A binder for this target has to settle on a surface where grease and charge sit side by side. The target is an HPr domain-containing protein from Spirochaetota, and HPr domains are best known as phosphate carriers in bacterial sugar uptake. Its site offers a hydrophobic patch around Leu24, Phe25 and Val29, next to a mixed field of acids (Glu21, Glu72, Glu75) and bases (Arg17, Lys27, Lys76, Lys83). A side chain that pleases one neighbour can easily offend the next. Everything told here, structures and outcomes alike, is computed; nothing was measured in an assay, and whether any of these designs really binds is unknown.

Target sequence: MVKGTARVTNTKGIHARPSAEIALFAKSVKSTIVLNYDGKTSNPINVLQTIVLEMFEGSEIEIVVTGEDEVEVLEKMKMLISKKYDFA

The binder is a nanobody, numbered sequentially along the chain shown, not by an antibody scheme.

Starting binder sequence: QVQLVESGGGLVQSGDSLRLSCTASGRTSSINSMGWYRQAPGKRRELVADINRDGSTGYADSVKGRFTISRDNTKDTVYLQMNSLKPEDTAVYYCNALSQSEARLYWGKGTQVTVSS

Computed backbone of the complex, before any changes:
């Protein structure tokens, strides 16, 4: 099990489109992933659970990953959460 | 199935630039993202850069400002422009691709980059 944090930089936060990108990646790996923010928890395979976290620009998200590929998965999850999705 | 072939690796000196290429073949229409990882001897494979179909990019902190990822969707090819190379960048560089329809990661066989001081 590994843990890390990532800060949301997307101006509109982690809305439906970023959540769907994160879910696609989460479905492709064998590790289990948990996102924690402000006392709320999400399994990122579930887009609606992720949207309900209400992660806005500047939110600092805890990422917990457990599995054989947990270190690589954590690195990618940090990148996906911190990515800019909205161009303007 | 998707196959990935990397090219552009080699031996260079500190401060030099290299450009890696990775071309996807097979069922490429469902590829959502492509990216680069690297593995140095005795170390874990680490994420370097990622690019989505829409052109959005992400970088590892260790390469920000020096490496640039880009993508030509008409050729199903991703590029990694590596500037200001350091001996610490020495690794096998692996291309990967994420298929949306399969929710599956594909990996290339890697290309060696060696940076001498």
């Amino acid at each position: 099990m590994v843990k890390g944090t990532a800060r949301v930089t997307n101006t509109k936060g982690i809305h439906a489109r970023p959540s769907a990108e994160i879910a696609l990646f989460a479905k492709s790996v064998k590790s289990t992933i948990v996102l924690n923010y402000d006392g709320k928890t999400s399994n990122p395979i579930n887009v609606l659970q992720t949207i309900v976290l209400e992660m806005f620009e500047g939110s600092e998200i805890e990422i917990v990953v457990t599995g054989e590929d947990e270190v690589e998965v954590l690195e990618k999850m940090k990148m996906l959460i911190s990515k800019k999705y909205d161009f303007a | 199935q998707v196959q990935l072939v990397e090219s552009g690796g080699g031996l260079v000196q500190s401060g030099d630039s290299l450009r890696l290429s990775c071309t996807a073949s097979g069922r490429t229409s469902s590829i959502n993202s492509m990216g680069w990882y690297r593995q140095a001897p005795g170390k874990r494979r680490e994420l370097v850069a990622d690019i989505n179909r829409d052109g959005s990019t992400g970088y590892a902190d260790s390469v920000k400002g020096r490496f640039t990822i880009s993508r030509d969707n008409t050729k199903d090819t991703v590029y990694l422009q590596m500037n200001s190379l350091k001996p610490e960048d020495t690794a096998v560089y692996y291309c990967n691709a994420l298929s949306q329809s399969e929710a599956r990661l594909y990996w290339g066989k890697g290309t060696q980059v060696t940076v001498s001081s």

In the starting model, three binder regions share the work. In CDR3, Leu98 lies against target Leu24 and Phe25, and Gln100 also rests on Leu24. In CDR2, Asp50 forms salt bridges with target Lys76 and Lys83, Asn52 hydrogen-bonds to Lys83, and Asp54 pairs with Arg17. From the framework, Arg45 pairs with target Glu72, while Leu47 covers Glu75, Lys76 and Met79 and its backbone hydrogen-bonds to Glu75. Each trial below changes the working design, which is replaced only when a variant is predicted to do better.

In trial 1, for binding to the target, Ser99Gly together with Leu105Phe is predicted to be strongly harmful, so the working design stays as it is. Both positions are in CDR3, where Ser99 only grazes target Leu24 and Leu105 only grazes Phe25, Ser28 and Val29. The new Phe105 does find partners, in Phe25, Asp69 and Val73. Meanwhile Asn32 leaves Leu24, and Leu47 loses its backbone hydrogen bond to Glu75. One inference is that the bulky ring gains its contacts at the expense of the rest of the interface, though the pair can't be separated here.

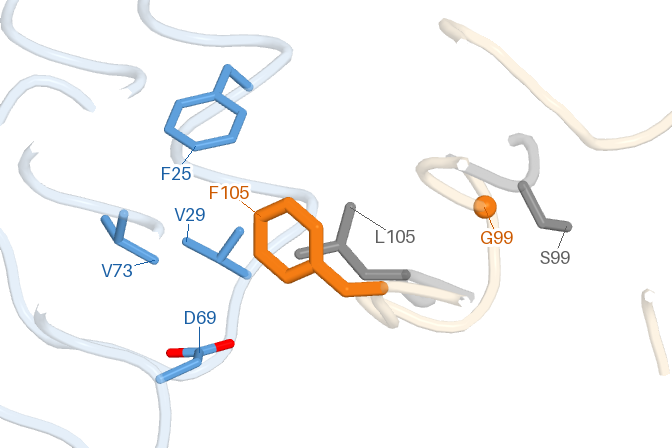
Ser99Gly and Leu105Phe, with the old side chains in gray, the new ones in orange and target residues Phe25, Val29, Asp69 and Val73 in blue; the old binder is laid onto the new pose. In every panel, a dashed line is a polar contact in that particular model; the description keeps to bonds found in a majority of the models.

In trial 2, Asn32Pro within the binding region of the binder is predicted to have a neutral influence on binding to the target, and the swap is not kept. Asn32 sits in CDR1 against target Leu24, and Pro32 rests on the same leucine. Ala103 loses its contact with Lys27. Presumably the contact with Leu24 needs little from the polar end of asparagine.

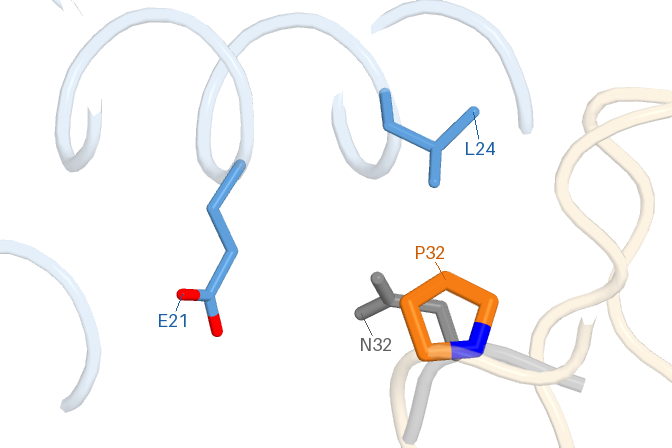
Asn32Pro beside target residues Glu21 and Leu24.

For trial 3, here's what Leu98Asp does to this binder: it keeps the predicted affinity about unchanged, and the working design stands. Leu98 is the CDR3 residue that covers target Leu24 and Phe25. Asp98 gives up Leu24, stays against Phe25, and adds contact and a hydrogen bond with Ser28. Perhaps that polar gain offsets the lost hydrophobic contact. Nearby, Asn52 trades its hydrogen bond with Lys83 for one with Lys76.

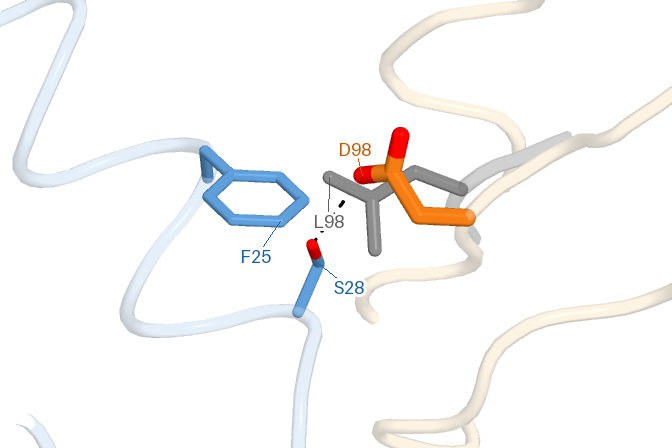
Leu98Asp near target residues Phe25 and Ser28, with the old binder laid onto the new pose.

Now, in trial 4, when it comes to Asp50Ala combined with Gly58Pro, predicted binding to the target gets far worse, and neither swap is carried forward. Both residues are in CDR2. Asp50 holds the salt bridges to target Lys76 and Lys83, while Gly58 makes only slight contact with Met79 and Lys83. Alanine has no charge to offer the lysines, which is a likely part of the cost. The model gives no trustworthy placement for this variant, though, so its new contacts can't be read, and Gly58Pro may matter just as much.

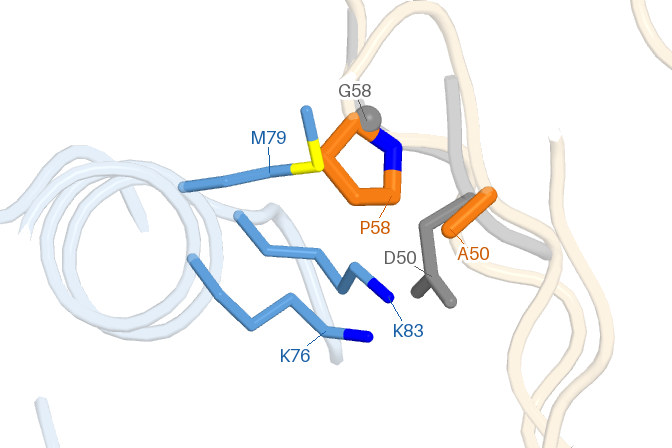
Asp50Ala and Gly58Pro near target residues Lys76, Met79 and Lys83, with the variant laid onto the earlier design's pose.

In trial 5, for binding to the target, Ser99Val is predicted to be inconsequential, and the working design is unchanged. Ser99 has only a glancing contact with target Leu24, and Val99 has no lasting contact at all. Ser56 picks up a hydrogen bond to Lys83, with no visible benefit in the prediction. A side chain that touches so little probably has little to lose.

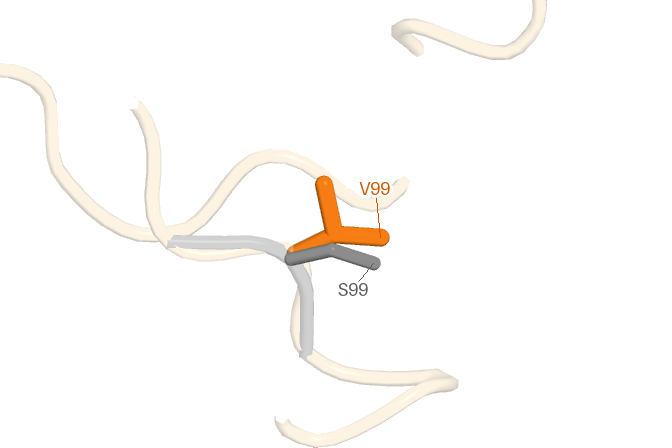
Ser99Val, with no target residue close enough to be drawn.

In trial 6, Tyr59Pro within the binding region of the binder is predicted to disfavor binding to the target, by a plain margin, and it is dropped. Tyr59, at the end of CDR2, merely brushes target Met79, and Pro59 does the same. The direct contact therefore doesn't explain the result. The visible changes are in the framework, where Arg45 no longer rests on Glu72 and Leu47 no longer rests on Glu75; losing that support may be the cost.

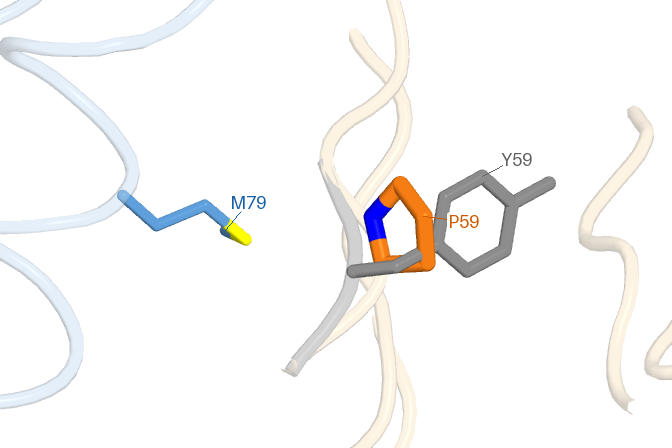
Tyr59Pro beside target residue Met79.

For trial 7, here's what Asp50Gly with Ser56Tyr does to this binder: it sharply lowers the predicted affinity, and the working design stays put. Asp50 again loses its acid, and with it any means of pairing with target Lys76 and Lys83. Ser56, also in CDR2, lies against Phe87 before the swap, and tyrosine is far larger. Again the variant has no reliable modelled pose. The missing charge is a reasonable suspect, but the bulk at 56 can't be cleared.

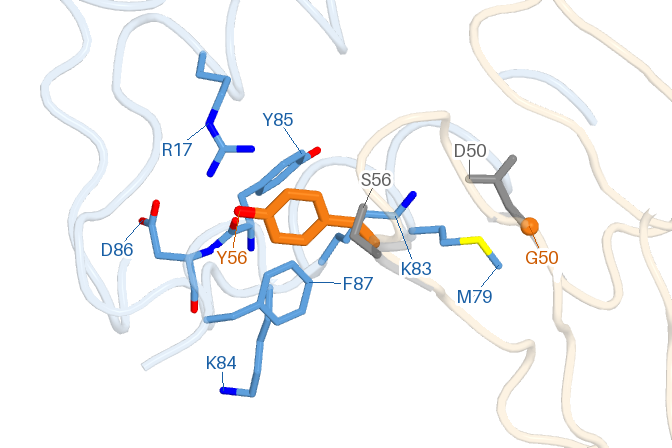
Asp50Gly and Ser56Tyr near target residues Arg17, Met79, Lys83, Lys84, Tyr85, Asp86 and Phe87, with the variant laid onto the earlier design's pose.

Now, in trial 8, when it comes to Ser33Asp, predicted binding to the target gets better, and the swap becomes part of the working design. Ser33, in CDR1, makes only faint contact with target Lys76. Asp33 forms a salt bridge with that lysine, although it also brings its negative charge close to Glu21. The inference is that the attraction to Lys76 outweighs the repulsion from Glu21.

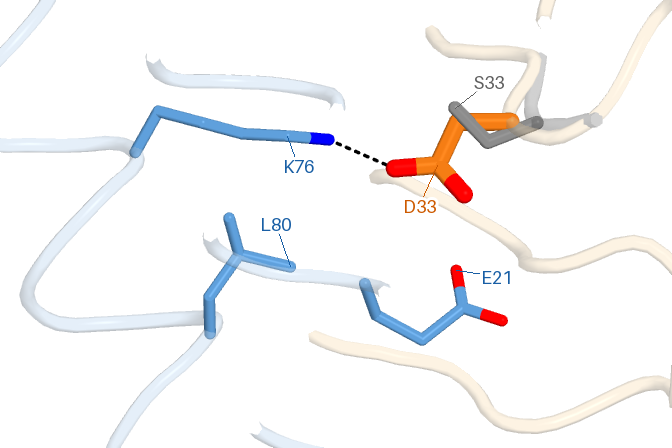
Ser33Asp near target residues Glu21, Lys76 and Leu80.

In trial 9, for binding to the target, Gly58Ala is predicted to be strongly harmful, and glycine remains in the working design. The swap adds a single methyl group in CDR2, and Ala58 does rest on target Met79. Around it, however, Asp50 loses its salt bridge with Lys83 and Leu47 loses its backbone hydrogen bond to Glu75. New hydrogen bonds from Asn52 to Glu21 and from Ser56 to Lys83 don't make up for this in the prediction. Even this small added bulk may push more valuable neighbours out of place.

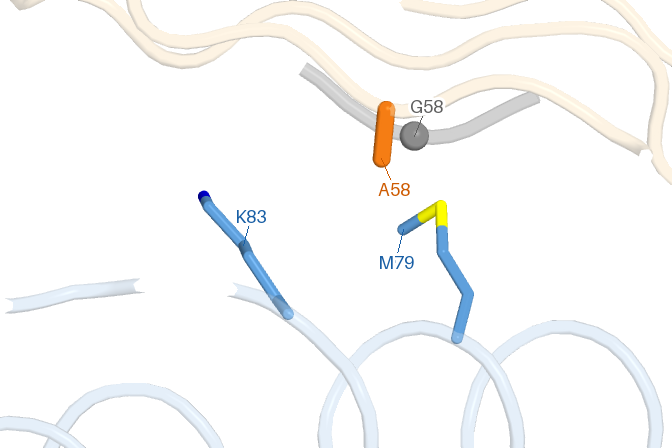
Gly58Ala beside target residues Met79 and Lys83.

In trial 10, Asn52Ser within the binding region of the binder is predicted to favor binding to the target, and it joins Ser33Asp in the working design. Asn52, in CDR2, hydrogen-bonds to target Lys83. The shorter Ser52 hydrogen-bonds to both Lys83 and Glu21, while Asn32 gives up its own hydrogen bond to Glu21. A small polar group seems well suited to a spot between an acid and a base.

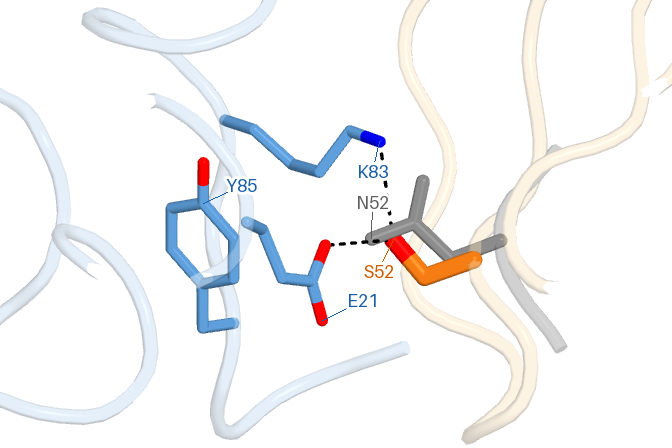
Asn52Ser near target residues Glu21, Lys83 and Tyr85.

For trial 11, here's what Asp54Trp with Ser56Asp does to this binder: it keeps the predicted affinity about unchanged, so neither swap is adopted. Asp54, in CDR2, pairs with target Arg17 but sits close to the like-charged Glu21. Trp54 lies against Arg17 instead, and Asp56 supplies a new salt bridge to that arginine while touching Lys83, Tyr85 and Phe87. The acid has in effect moved two positions along, which may be why the prediction hardly shifts.

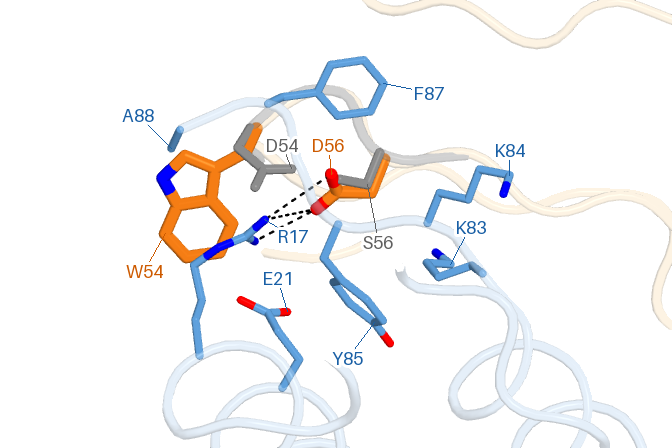
Asp54Trp and Ser56Asp near target residues Arg17, Glu21, Lys83, Lys84, Tyr85, Phe87 and Ala88.

Now, in trial 12, when it comes to Asp33Ala combined with Leu105Phe, predicted binding to the target gets far worse, and the working design keeps both original residues. Asp33 carries the salt bridge to target Lys76, which alanine can't form. Phe105 puts a large ring where leucine had only skimmed Phe25, Ser28 and Val29. Either change could be costly, and with no dependable pose for the variant, the share of each stays open.

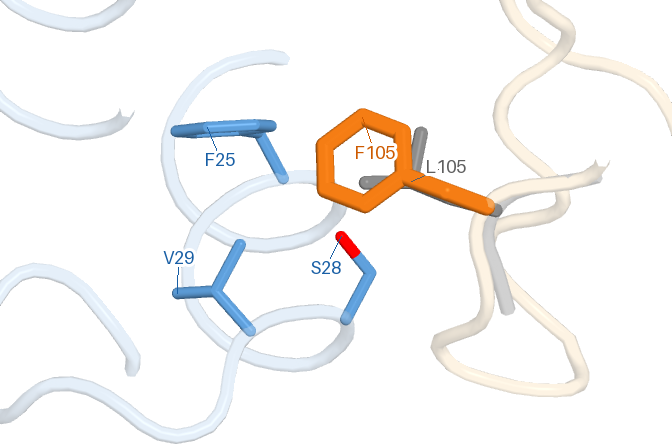
Leu105Phe near target residues Phe25, Ser28 and Val29, with the variant laid onto the earlier design's pose.

In trial 13, for binding to the target, Ser99Gly is predicted to be inconsequential, and it is left out. Tested alone, Gly99 keeps the same faint contact with target Leu24 that Ser99 has. This casts more suspicion on Leu105Phe for the result in trial 1, though the working design has changed since then.

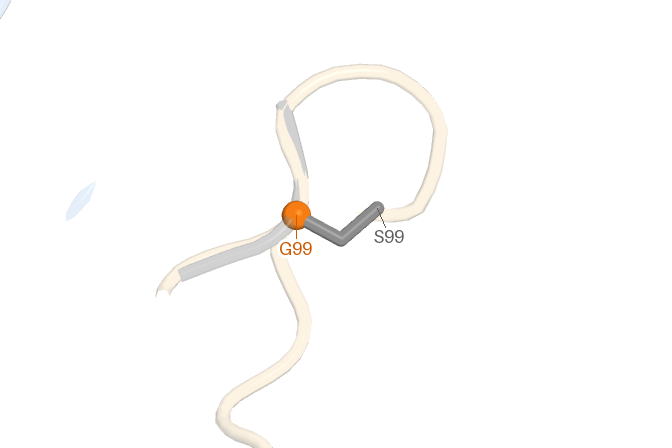
Ser99Gly, with no target residue close enough to be drawn.

In trial 14, Leu98Gln within the binding region of the binder is predicted to strongly disfavor binding to the target, and leucine stays. Gln98 still lies against Phe25 but no longer covers Leu24. Asn32 leaves Leu24 as well, and Leu47 loses its backbone hydrogen bond to Glu75. A polar side chain is a poor match for a hydrophobic patch, and unlike Asp98 in trial 3, Gln98 shows no hydrogen bond to Ser28 in compensation. The two trials start from different working designs, so the comparison is only suggestive.

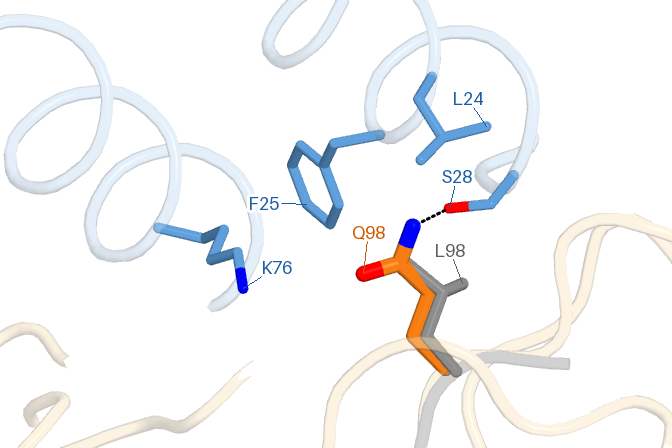
Leu98Gln near target residues Leu24, Phe25, Ser28 and Lys76, with the old binder laid onto the new pose.

For trial 15, here's what Leu105Gly does to this binder: it keeps the predicted affinity about unchanged, and the swap is not carried forward. Leu105 has slight contact with target Phe25, Ser28 and Val29, and Gly105 retains only a trace of contact with Ser28. So little is touched at the outset that removing the side chain probably costs little.

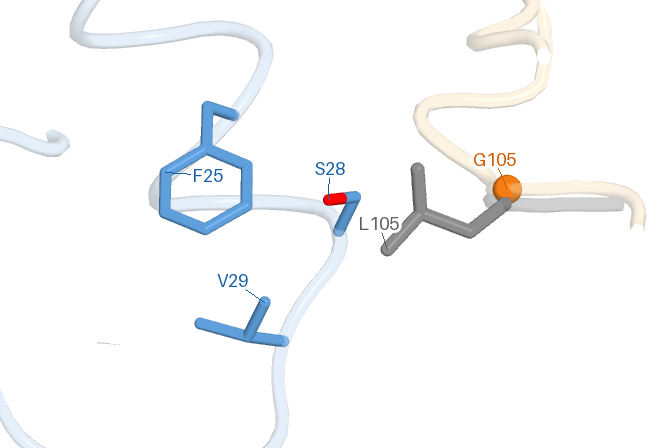
Leu105Gly near target residues Phe25, Ser28 and Val29.

Now, in trial 16, when it comes to Ser56Pro together with Tyr59His, predicted binding to the target gets better, and both swaps enter the working design. Ser56 rests on target Lys83; Pro56 keeps that contact and adds Tyr85. His59, like Tyr59, barely meets Met79. The extra contact at Tyr85 is the clearest visible gain, but the swaps arrive together, so the credit can't be assigned to either.

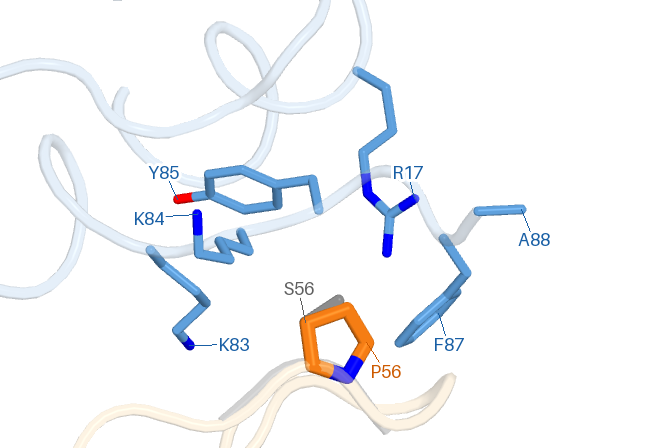
Ser56Pro near target residues Arg17, Lys83, Lys84, Tyr85, Phe87 and Ala88.

In trial 17, for binding to the target, Ser52Trp is predicted to be strongly harmful, and serine remains. Trp52 keeps the hydrogen bond to target Glu21 and lies against it, but the one to Lys83 is gone, and Ala103 loses contact with Lys27. Tryptophan is probably too large for a position where a small polar group reaches both charged neighbours.

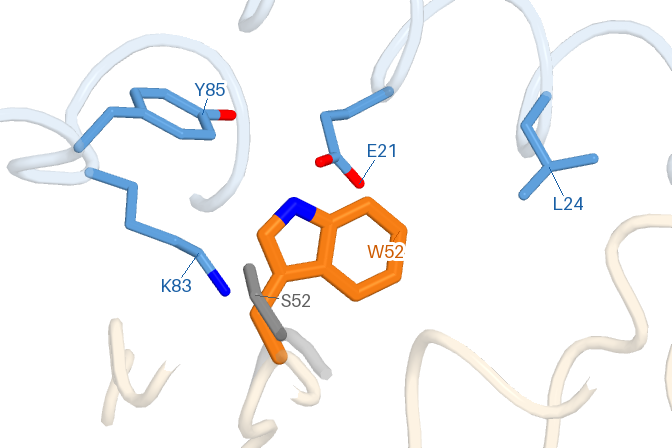
Ser52Trp near target residues Glu21, Leu24, Lys83 and Tyr85.

In trial 18, Thr57Leu with Leu105Ile within the binding region of the binder is predicted to strongly disfavor binding to the target, and both swaps are set aside. Thr57, in CDR2, has only a light contact with target Lys83, and Leu105 is similarly peripheral. These slight contacts don't explain so large a drop, and the model offers no reliable pose to consult. The cause, and which swap carries it, remain unknown.

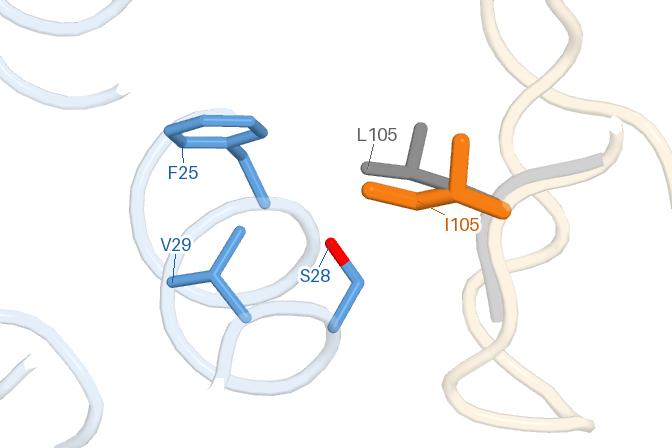
Leu105Ile near target residues Phe25, Ser28 and Val29, with the variant laid onto the earlier design's pose.

For trial 19, here's what Asp54Gly does to this binder: it keeps the predicted affinity about unchanged, and the working design retains aspartate. Gly54 has no lasting contact with the target, so the salt bridge to Arg17 disappears, but so does the crowding of like charge near Glu21. The attraction and the repulsion may roughly cancel, which would also fit trial 11.

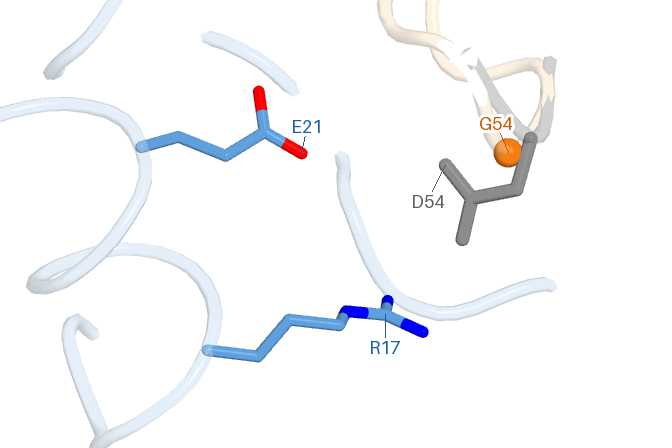
Asp54Gly near target residues Arg17 and Glu21.

The best design overall is therefore the one reached in trial 16, carrying Ser33Asp, Asn52Ser, Ser56Pro and Tyr59His. It is predicted to bind far better than the starting binder, and its modelled interface is confident.

Final binder sequence: QVQLVESGGGLVQSGDSLRLSCTASGRTSSINDMGWYRQAPGKRRELVADISRDGPTGHADSVKGRFTISRDNTKDTVYLQMNSLKPEDTAVYYCNALSQSEARLYWGKGTQVTVSS

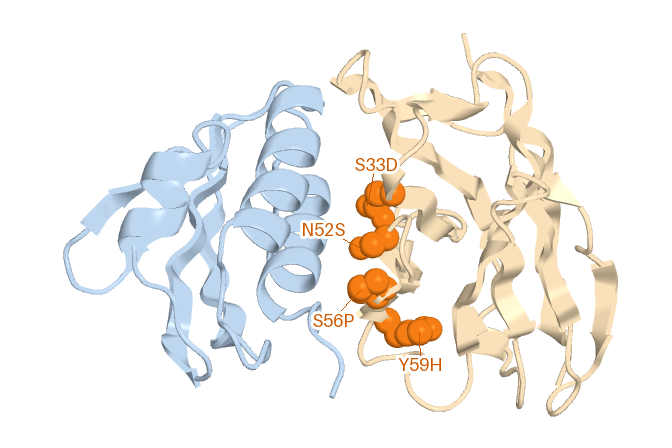
The whole final complex, with the target in pale blue, the binder in pale orange and the side chains that differ from the start as orange spheres.

What this target wants from a binder, as far as the predictions show, is charge placed precisely around a small greasy contact. They favor an acid at binder position 33, where it can pair with target Lys76. They also favor keeping the acid at 50, facing Lys76 and Lys83, although both losses there came with a second swap. Position 52 suits a small polar residue that reaches Glu21 and Lys83, and a bulky tryptophan is best avoided.

At 98, leucine remains the safest choice against Leu24 and Phe25: glutamine is predicted to be costly, while aspartate was tolerated in an earlier design. Position 58 should stay glycine, since even alanine is predicted to hurt. Proline at 56 with histidine at 59 is favored as a pair, whereas proline at 59 is not.

Other positions look more forgiving. Asp54 can lose its charge, Ser99 accepts glycine or valine, and Asn32 accepts proline, all with little predicted change. Leu105 tolerates glycine, but phenylalanine there is best avoided, because both combinations containing it fare badly. The framework contacts of Arg44, Arg45 and Leu47 were never swapped directly; keeping them is the cautious choice, because contacts from Arg45 or Leu47 are lost in several of the weaker predictions.